Binder design against a Hahella transcriptional antiterminator

This site posed a problem of mixed chemistry. A helix displayed hydrophobic and aromatic side chains next to acidic ones, with an adjoining strand offering hydroxyl and backbone groups for hydrogen bonds. A binder had to cover the greasy surface while finding partners for the polar groups around it.

The target was a transcriptional antiterminator from Hahella, possibly a single domain of it: MTSDYKPITCDRHDFLEIACLYHYDITIETIDEQRIRGQAVTTRTLADKTEWLVYKCDDSTRQIHLDRIKAITPLAPMARFQRQNIN

The starting design was a helical minibinder of 85 residues: NKLQEEREAFRDDVGAALKKGIPSPETVKSFKTRYEQLLKAAKNDPTIKRKVNFTYRFLMPVTAEQIAAASGISVAEAAALLANQ

Predicted starting complex, target first:
């Protein structure tokens, strides 16, 4: 199937949309080497054109600027992707 | 922002449908209507347009694969059926 079927072409930010589509539990690696675990909720673009990932962590909703994300890794074994660099 | 909320609802509903298996052709048609409404509403917002298009694109190839597997037809045949709706 994959050899005879071209998969959806993804740029680096599209993996964040997939994570939000399925609400994956992910590990977020930051560019300053921190690791955050959360459930992906959505991405949002603010009036100043900055883009943020909204995620749930310990029953609270948090957000992180996309430029601060080094990589994301879904925890589910059946996730559509493995660790993907964002920046 | 009301448009951002509608985009998020669309993505969530598509994700929920894909988790349930192969969406019916009627369900896919309903998503197509919402997709077209969102594109029209987002005509001046290229970031929202890109995200709406990505969600809809993701639906088509996965739906074709699921239909092909369930129906015993090729992925190309399933994709053609979806494209003609």
């Amino acid at each position: 199937m994959t050899s005879d079927y071209k998969p959806i072409t993804c740029d680096r930010h599209d993996f964040l949309e997939i994570a939000c589509l399925y609400h994956y539990d992910i590990t977020i690696e930051t560019i300053d080497e921190q690791r955050i675990r959360g459930q992906a909720v959505t991405t949002r673009t603010l009036a100043d054109k900055t883009e943020w990932l909204v995620y749930k962590c310990d029953d609270s909703t948090r957000q992180i600027h996309l430029d601060r994300i080094k990589a994301i890794t879904p925890l589910a074994p059946m996730a559509r992707f493995q660790r993907q660099n964002i920046n | 922002n009301k448009l951002q909320e509608e985009r998020e609802a669309f993505r969530d509903d598509v994700g929920a449908a894909l988790k349930k298996g192969i969406p019916s052709p009627e369900t896919v048609k309903s998503f197509k209507t919402r997709y077209e409404q969102l594109l029209k509403a987002a005509k001046n917002d290229p970031t929202i347009k890109r995200k709406v298009n990505f969600t809809y694109r993701f639906l088509m190839p996965v739906t074709a694969e699921q239909i092909a597997a369930a129906s015993g037809i090729s992925v190309a045949e399933a994709a053609a059926l979806l494209a003609n709706q």

All structures were predicted, and every outcome was computed from their interfaces rather than measured. Each round mutated the best design so far, the current lead, and was compared with it.

The binder met the target mainly through its first and third helices. Helix 1 ran against target strand residues Val41 to Arg44 and reached Leu21, Tyr22 and His23. Helix 3 lay over the target's Asp14, Glu17 and Ile18 and extended to the loop bearing Tyr5 and Ile8.

Round 1 combined Val14Ile and Arg57Ile. The binder's Val14 had rested against target Leu21, and its Arg57 had hydrogen-bonded to the backbone of target Thr9. Computed binding went down sharply, and the variant could not be placed reliably on the target. Crowding at Leu21 or loss of the hydrogen bond might have been responsible, but the two effects were not separated.

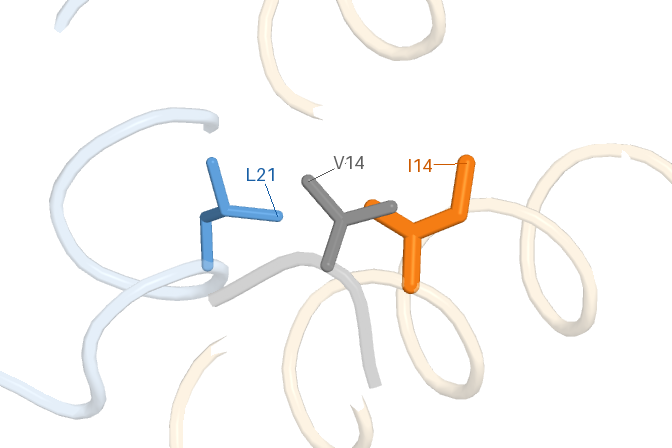
Val14Ile beside target Leu21, with the old side chain in gray, the new one in orange and target residues in blue. Each close-up shows one of several predicted models, with close polar atoms joined by dashes; the description keeps to bonds found in a majority of the models.

Round 2 introduced Asn53Glu and Ser71Lys in helix 3, where neither original residue had a lasting target contact. The variant ranked higher and became the current lead. The new side chains also stayed clear of the target, but binder Arg7 gained a hydrogen bond to target Thr42, and binder Arg57 settled against target Ile8. Any benefit was probably indirect, perhaps through the stability or position of the helix.

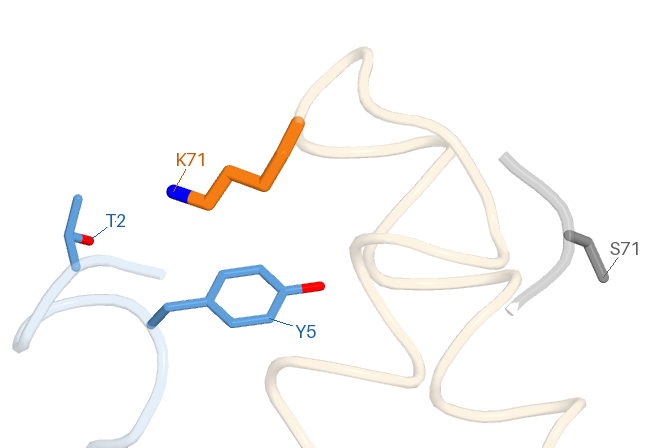
Ser71Lys with target Thr2 and Tyr5, the old binder superimposed on the new pose.

Round 3 tried Leu81Gln, at a helix 4 position that did not engage the target. Computed binding hardly moved, and the mutation was not kept. The glutamine found no partner, and the loss of packing between binder Arg57 and target Ile8 had no evident cost.

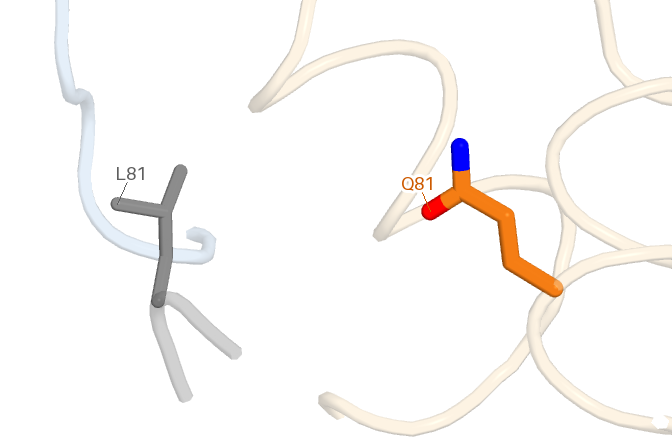
Leu81Gln, with the old binder superimposed on the new pose and no target residue nearby.

Round 4 paired Gly15Pro with Phe58Ala. The binder's Gly15 had only grazed target Leu21, while its Phe58 had covered target Ile18 and Leu21. The pair was predicted to impair binding severely, and no dependable pose emerged. Either mutation could have sufficed, since proline disrupts the hydrogen bonding within a helix and alanine cannot fill the space of an aromatic ring.

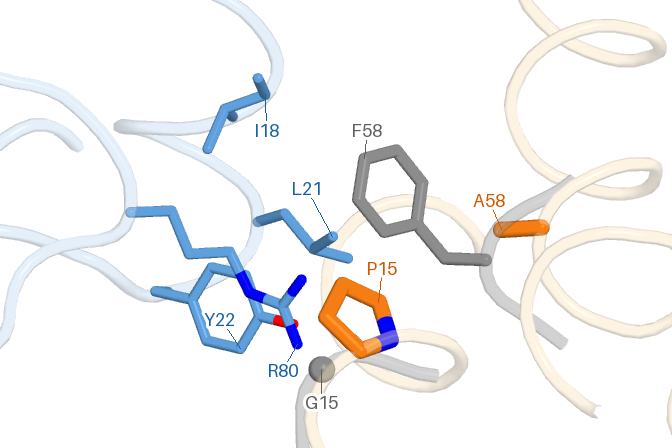
Gly15Pro and Phe58Ala superimposed on the earlier pose, with target Ile18, Leu21, Tyr22 and Arg80.

Round 5 made Arg7Ser in helix 1. The arginine had formed a salt bridge with target Glu17 and hydrogen bonds to target Thr42 and the Thr43 backbone. This design ranked far lower. Serine held no target contact, the pose shifted, and binder Lys51 lost its salt bridge to target Glu51 while gaining a bond to the Thr43 backbone. The long, charged arginine had apparently anchored the binder to the target's helix and strand at once.

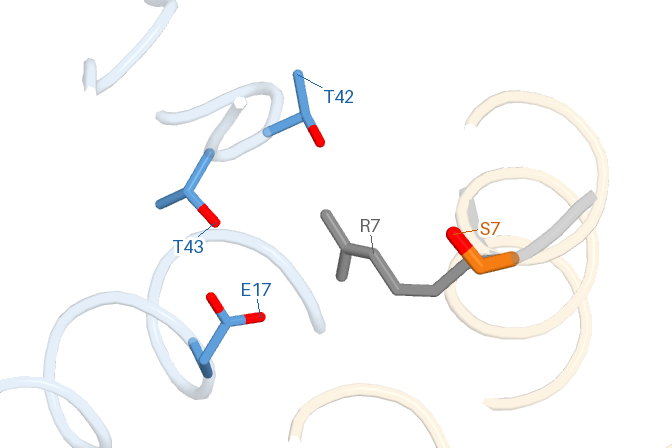
Arg7Ser with target Glu17, Thr42 and Thr43.

Round 6 tested Lys19Phe, further along helix 1. The lysine had lain against target Tyr22 and hydrogen-bonded to its backbone. Computed binding fell steeply, leaving the placement of the binder uncertain. Lysine offers a flexible hydrocarbon stem with a hydrogen-bond donor at its tip, and a rigid ring without a donor was probably a poor substitute, even beside an aromatic partner.

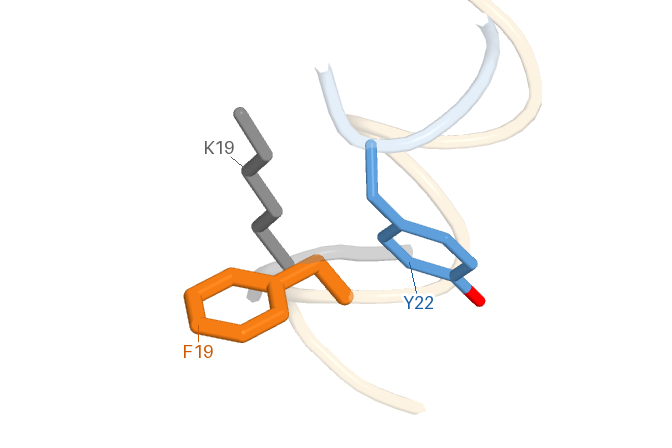
Lys19Phe superimposed on the earlier pose, beside target Tyr22.

Round 7 combined Thr47Met and Asn84Ala. The binder's Thr47, in helix 3, had brushed target Thr45, and its Asn84, in helix 4, had no regular contact. The variant ranked lower. Methionine only skimmed target His13, and alanine engaged nothing. Binder Arg11 gained a salt bridge to target Glu17, while binder Arg7 lost its bond to target Thr42. These small exchanges did not clearly explain the decline.

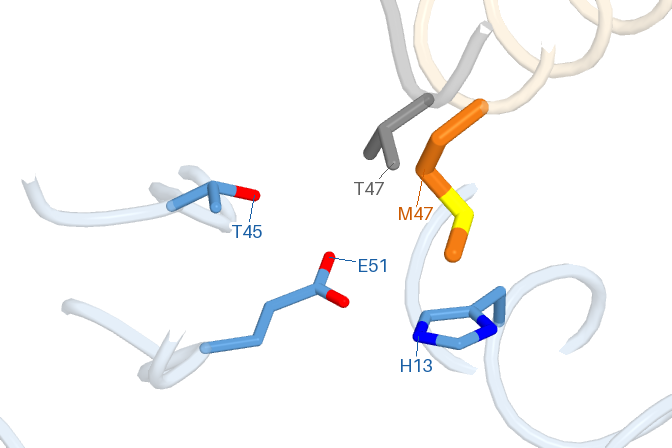
Thr47Met with target His13, Thr45 and Glu51.

Round 8 applied Lys71Ser, restoring the original residue at a position where lysine had no sustained target contact. The rank was essentially unchanged, and the current lead kept Lys71. Serine made no contact either. Because this variant retained Asn53Glu, it suggested that the glutamate accounted for most of the gain in round 2.

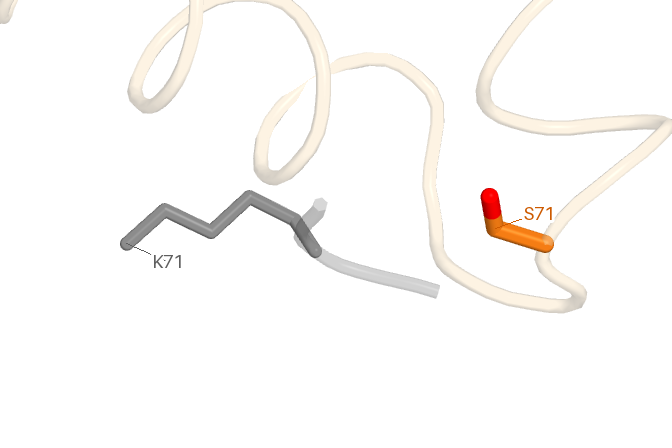
Lys71Ser, with the old binder superimposed on the new pose and no target residue in range.

Round 9 made Gln66Met in helix 3, where the glutamine had lightly touched target Tyr5. The mutation was predicted to improve binding and was carried forward. Methionine itself held no target contact, but the interface rearranged. Binder Arg57 gained a salt bridge to target Asp14, and binder Phe58 and Pro61 gained packing on target Tyr22 and Ile8, respectively. In helix 1, Glu8 lost its salt bridge to target Arg44, and Val14 and Leu18 eased away from target Leu21 and Tyr22. Helix 3 may have become better seated.

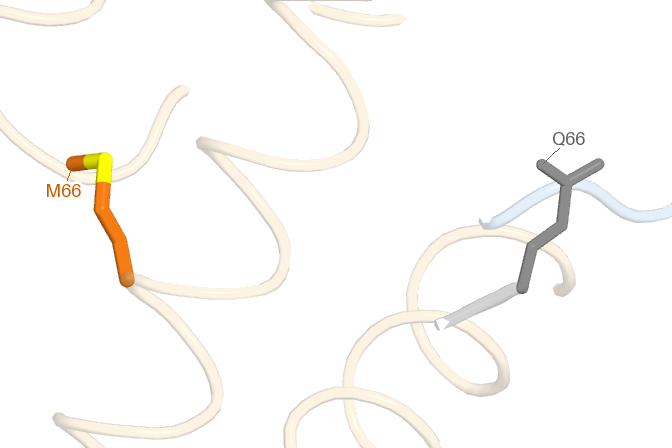
Gln66Met, with the old binder superimposed on the new pose and no target residue close by.

Round 10 tried Ile67Thr at the next binder position, which had no steady partner on the target. Computed binding stayed level, so isoleucine remained. Threonine likewise stayed out of the interface, which probably explained why a smaller, more polar residue was tolerated.

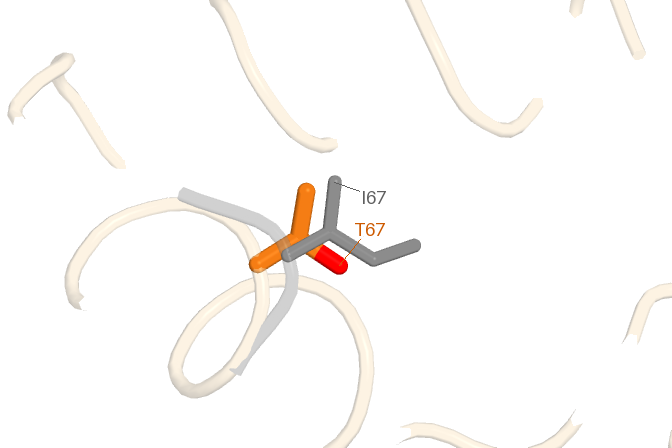
Ile67Thr, with no target residue near enough to show.

Round 11 introduced Gln4Phe near the start of helix 1. The glutamine had hydrogen-bonded to the backbone of target Thr43. The design ranked much lower. Phenylalanine leaned on target Arg44 but could not make that bond. In helix 3, Arg50 lost its salt bridges to target Asp11 and Asp14, and Arg57 lost its bond to target Thr9. The amide had likely helped align the whole binder against the strand.

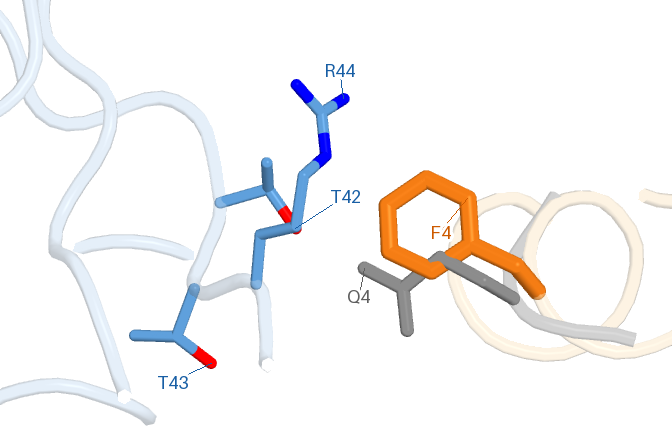
Gln4Phe with target Thr42, Thr43 and Arg44.

Round 12 paired Asp12Glu with Glu65Tyr. The binder's Asp12 had hydrogen-bonded to target His23, and its Glu65 had formed a salt bridge with target Arg80. Computed binding went down by a wide margin. Glu12 kept the bond to His23 and added packing there, whereas Tyr65 found no stable partner. Binder Arg11 traded its bond to the target Val41 backbone for a salt bridge to target Glu17. Losing the charge pair with Arg80 was a plausible cause, though the longer acid might also have displaced helix 1.

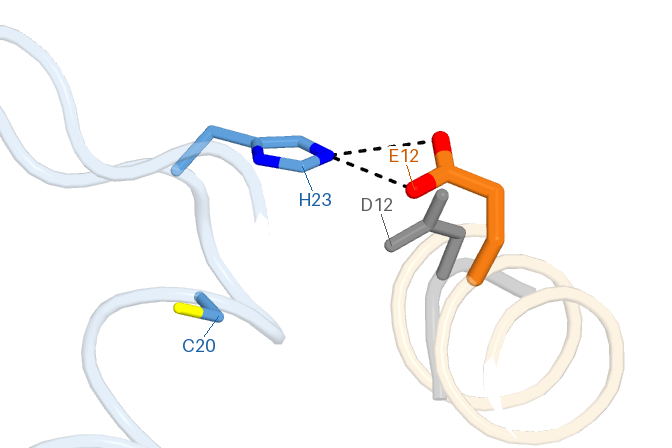
Asp12Glu with target Cys20 and His23.

Round 13 made Pro61Met, replacing a helix 3 proline that had sat against target Tyr5 and Ile8. The variant ranked higher and took over as the current lead. Methionine packed against the same two residues. Binder Arg57 gave up its polar bonds to target Thr9 and Asp14, and binder Phe58 lost touch with target Ile8. A longer, flexible hydrophobic side chain may have fitted this loop better, and removing proline may also have relieved strain in the helix.

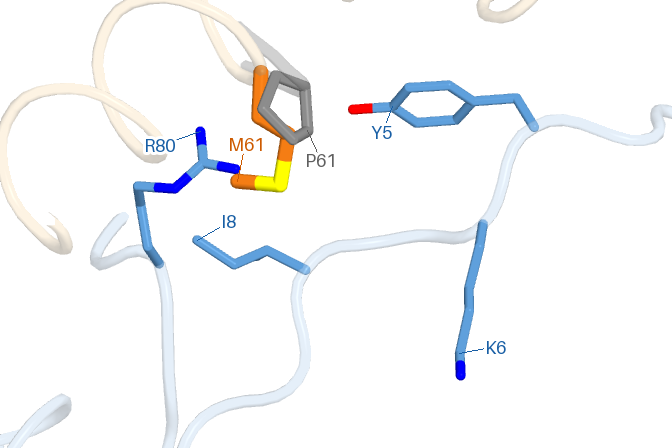
Pro61Met with target Tyr5, Lys6, Ile8 and Arg80.

Round 14 tested Ala9Lys at a helix 1 position without a target contact. No real change in binding was predicted, and alanine stayed. The lysine did not engage the target either, so its charge presumably faced solvent.

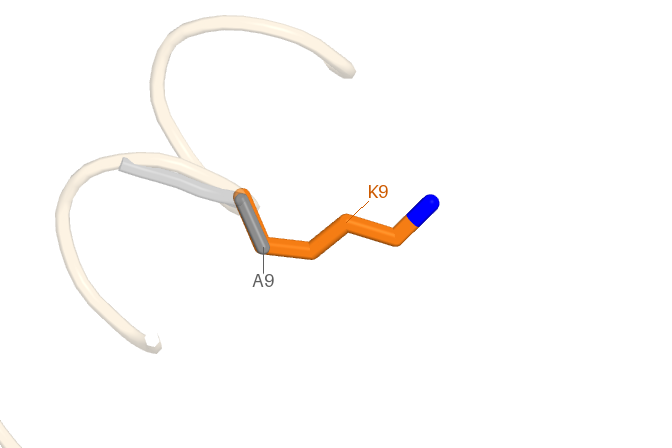
Ala9Lys, with no target residue in the vicinity.

Round 15 tried Arg57Lys in helix 3, where the arginine now just packed against target Ile8. The two designs ranked about equally, and arginine was retained. Lysine preserved the packing, suggesting that a long hydrocarbon stem was enough here and that the guanidinium group was dispensable.

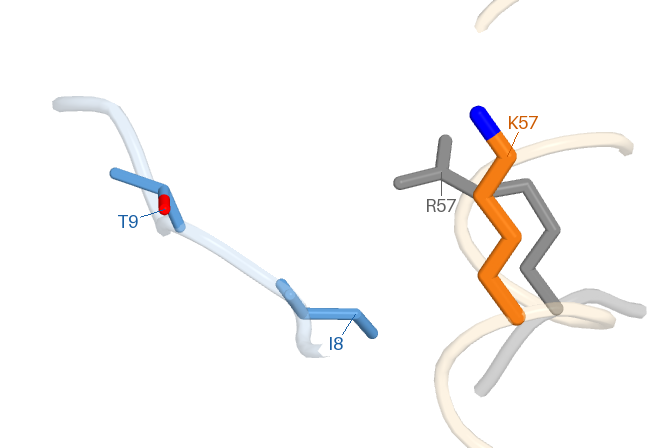
Arg57Lys with target Ile8 and Thr9.

Round 16 made Thr63Val, at a helix 3 position that had no persistent contact. Computed binding held steady, and the mutation was set aside. Valine, similar in shape to threonine, also remained off the target, so the hydroxyl group seemed unimportant to the interface.

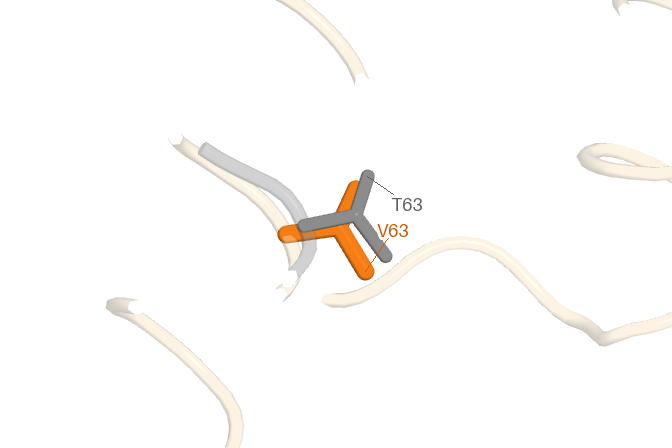
Thr63Val, with no target residue close enough to appear.

Round 17 combined Arg7Glu and Gly15Asn. The binder's Arg7 had bridged target Glu17 and the Thr43 backbone, and its Gly15 had lain just within reach of target Leu21 and Tyr22. The pair was predicted to impair binding greatly. Asn15 packed on Leu21 and Tyr22, but Glu7 held no contact, and binder Gln4 and Glu8 let go of the target strand. New helix 3 contacts with target Thr43, Thr45 and Glu51 did not compensate. Removing the arginine, as in round 5, was the likely cause, now with an acid near Glu17, although crowding by asparagine could not be excluded.

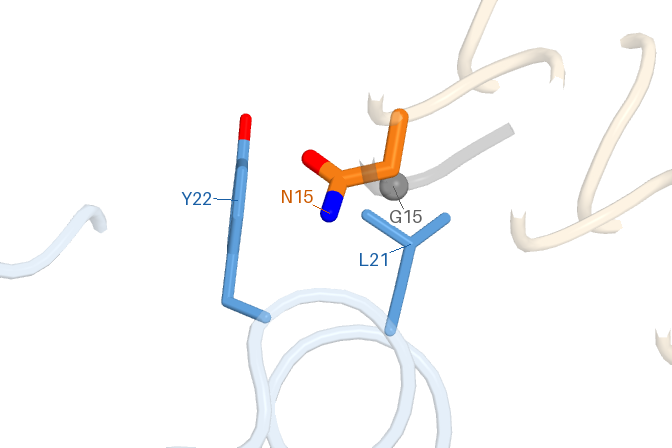
Gly15Asn with target Leu21 and Tyr22.

Round 18 introduced Thr55Val and Val75Met. The binder's Thr55, in helix 3, had grazed target Leu21, and its Val75, in helix 4, had packed against target Tyr5. The rank stayed about the same, and neither mutation was adopted. Val55 rested on target Glu17, Met75 kept the Tyr5 contact, and binder Arg7 added a hydrogen bond to target Thr43. Both positions seemed to accept these nonpolar replacements, unless opposing effects cancelled.

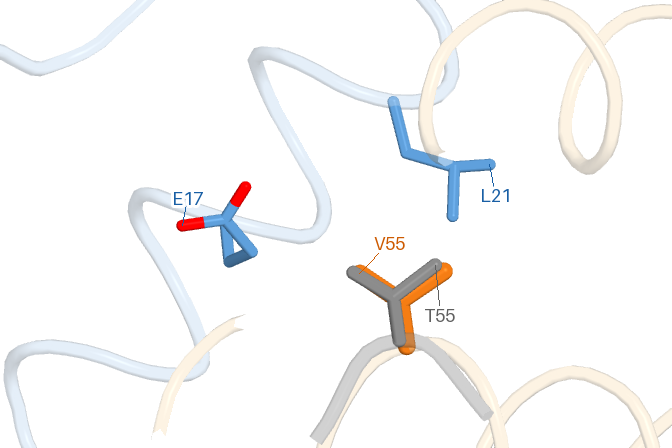
Thr55Val with target Glu17 and Leu21.

Round 19 tested Leu18Val in helix 1, where leucine had made only glancing contact with target Tyr22. Computed binding was little changed, and the current lead stood. Valine packed against Tyr22, but this contact at the rim apparently added little.

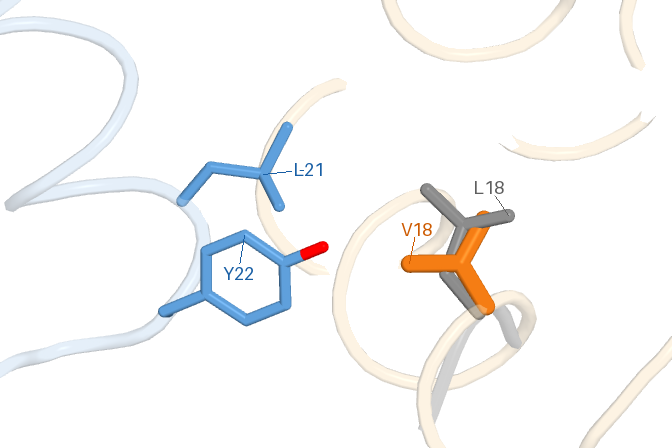
Leu18Val with target Leu21 and Tyr22.

The best design overall came from round 13 and carried Asn53Glu, Gln66Met, Ser71Lys and Pro61Met. It ranked far higher than the start, and its interface was predicted with confidence.

Its sequence was: NKLQEEREAFRDDVGAALKKGIPSPETVKSFKTRYEQLLKAAKNDPTIKRKVEFTYRFLMMVTAEMIAAAKGISVAEAAALLANQ

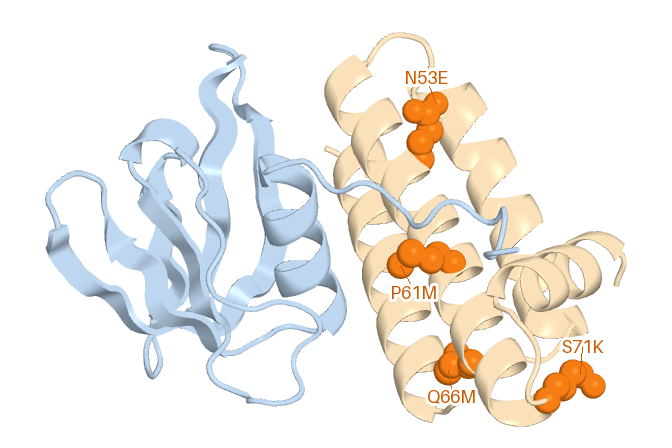
The final complex, with the target in pale blue, the binder in pale orange and the side chains that differ from the start as orange spheres.

On helix 1, the predictions favored a polar network along the target strand. Single mutations supported the binder's Gln4 as a partner for the Thr43 backbone and its Arg7 as a bridge from that backbone to target Glu17. They also supported a flexible, polar-tipped Lys19 against target Tyr22. Binder Glu8 and Arg11 held target Thr42, and Asp12 met target His23, although these roles were not tested individually.

On helix 3, the predictions favored broad hydrophobic coverage flanked by complementary charges. Binder Phe54 and Phe58 together covered target Ile8, Cys10, Ile18, Leu21 and Tyr22, with Lys51 paired to target Glu51 and Glu65 to target Arg80, though none of the four was mutated alone. Methionine was preferred to proline at binder position 61, against target Tyr5 and Ile8, and either arginine or lysine served at 57. Binder Glu53 and Met66 appeared to help from outside the contact surface.

The predictions disfavored short or acidic residues at binder position 7 and phenylalanine at 4 or 19. On the weaker evidence of paired mutations, they also argued against proline at 15, shrinking Phe58 and removing the acid at 65. Additional packing did not make up for lost polar anchors in these models.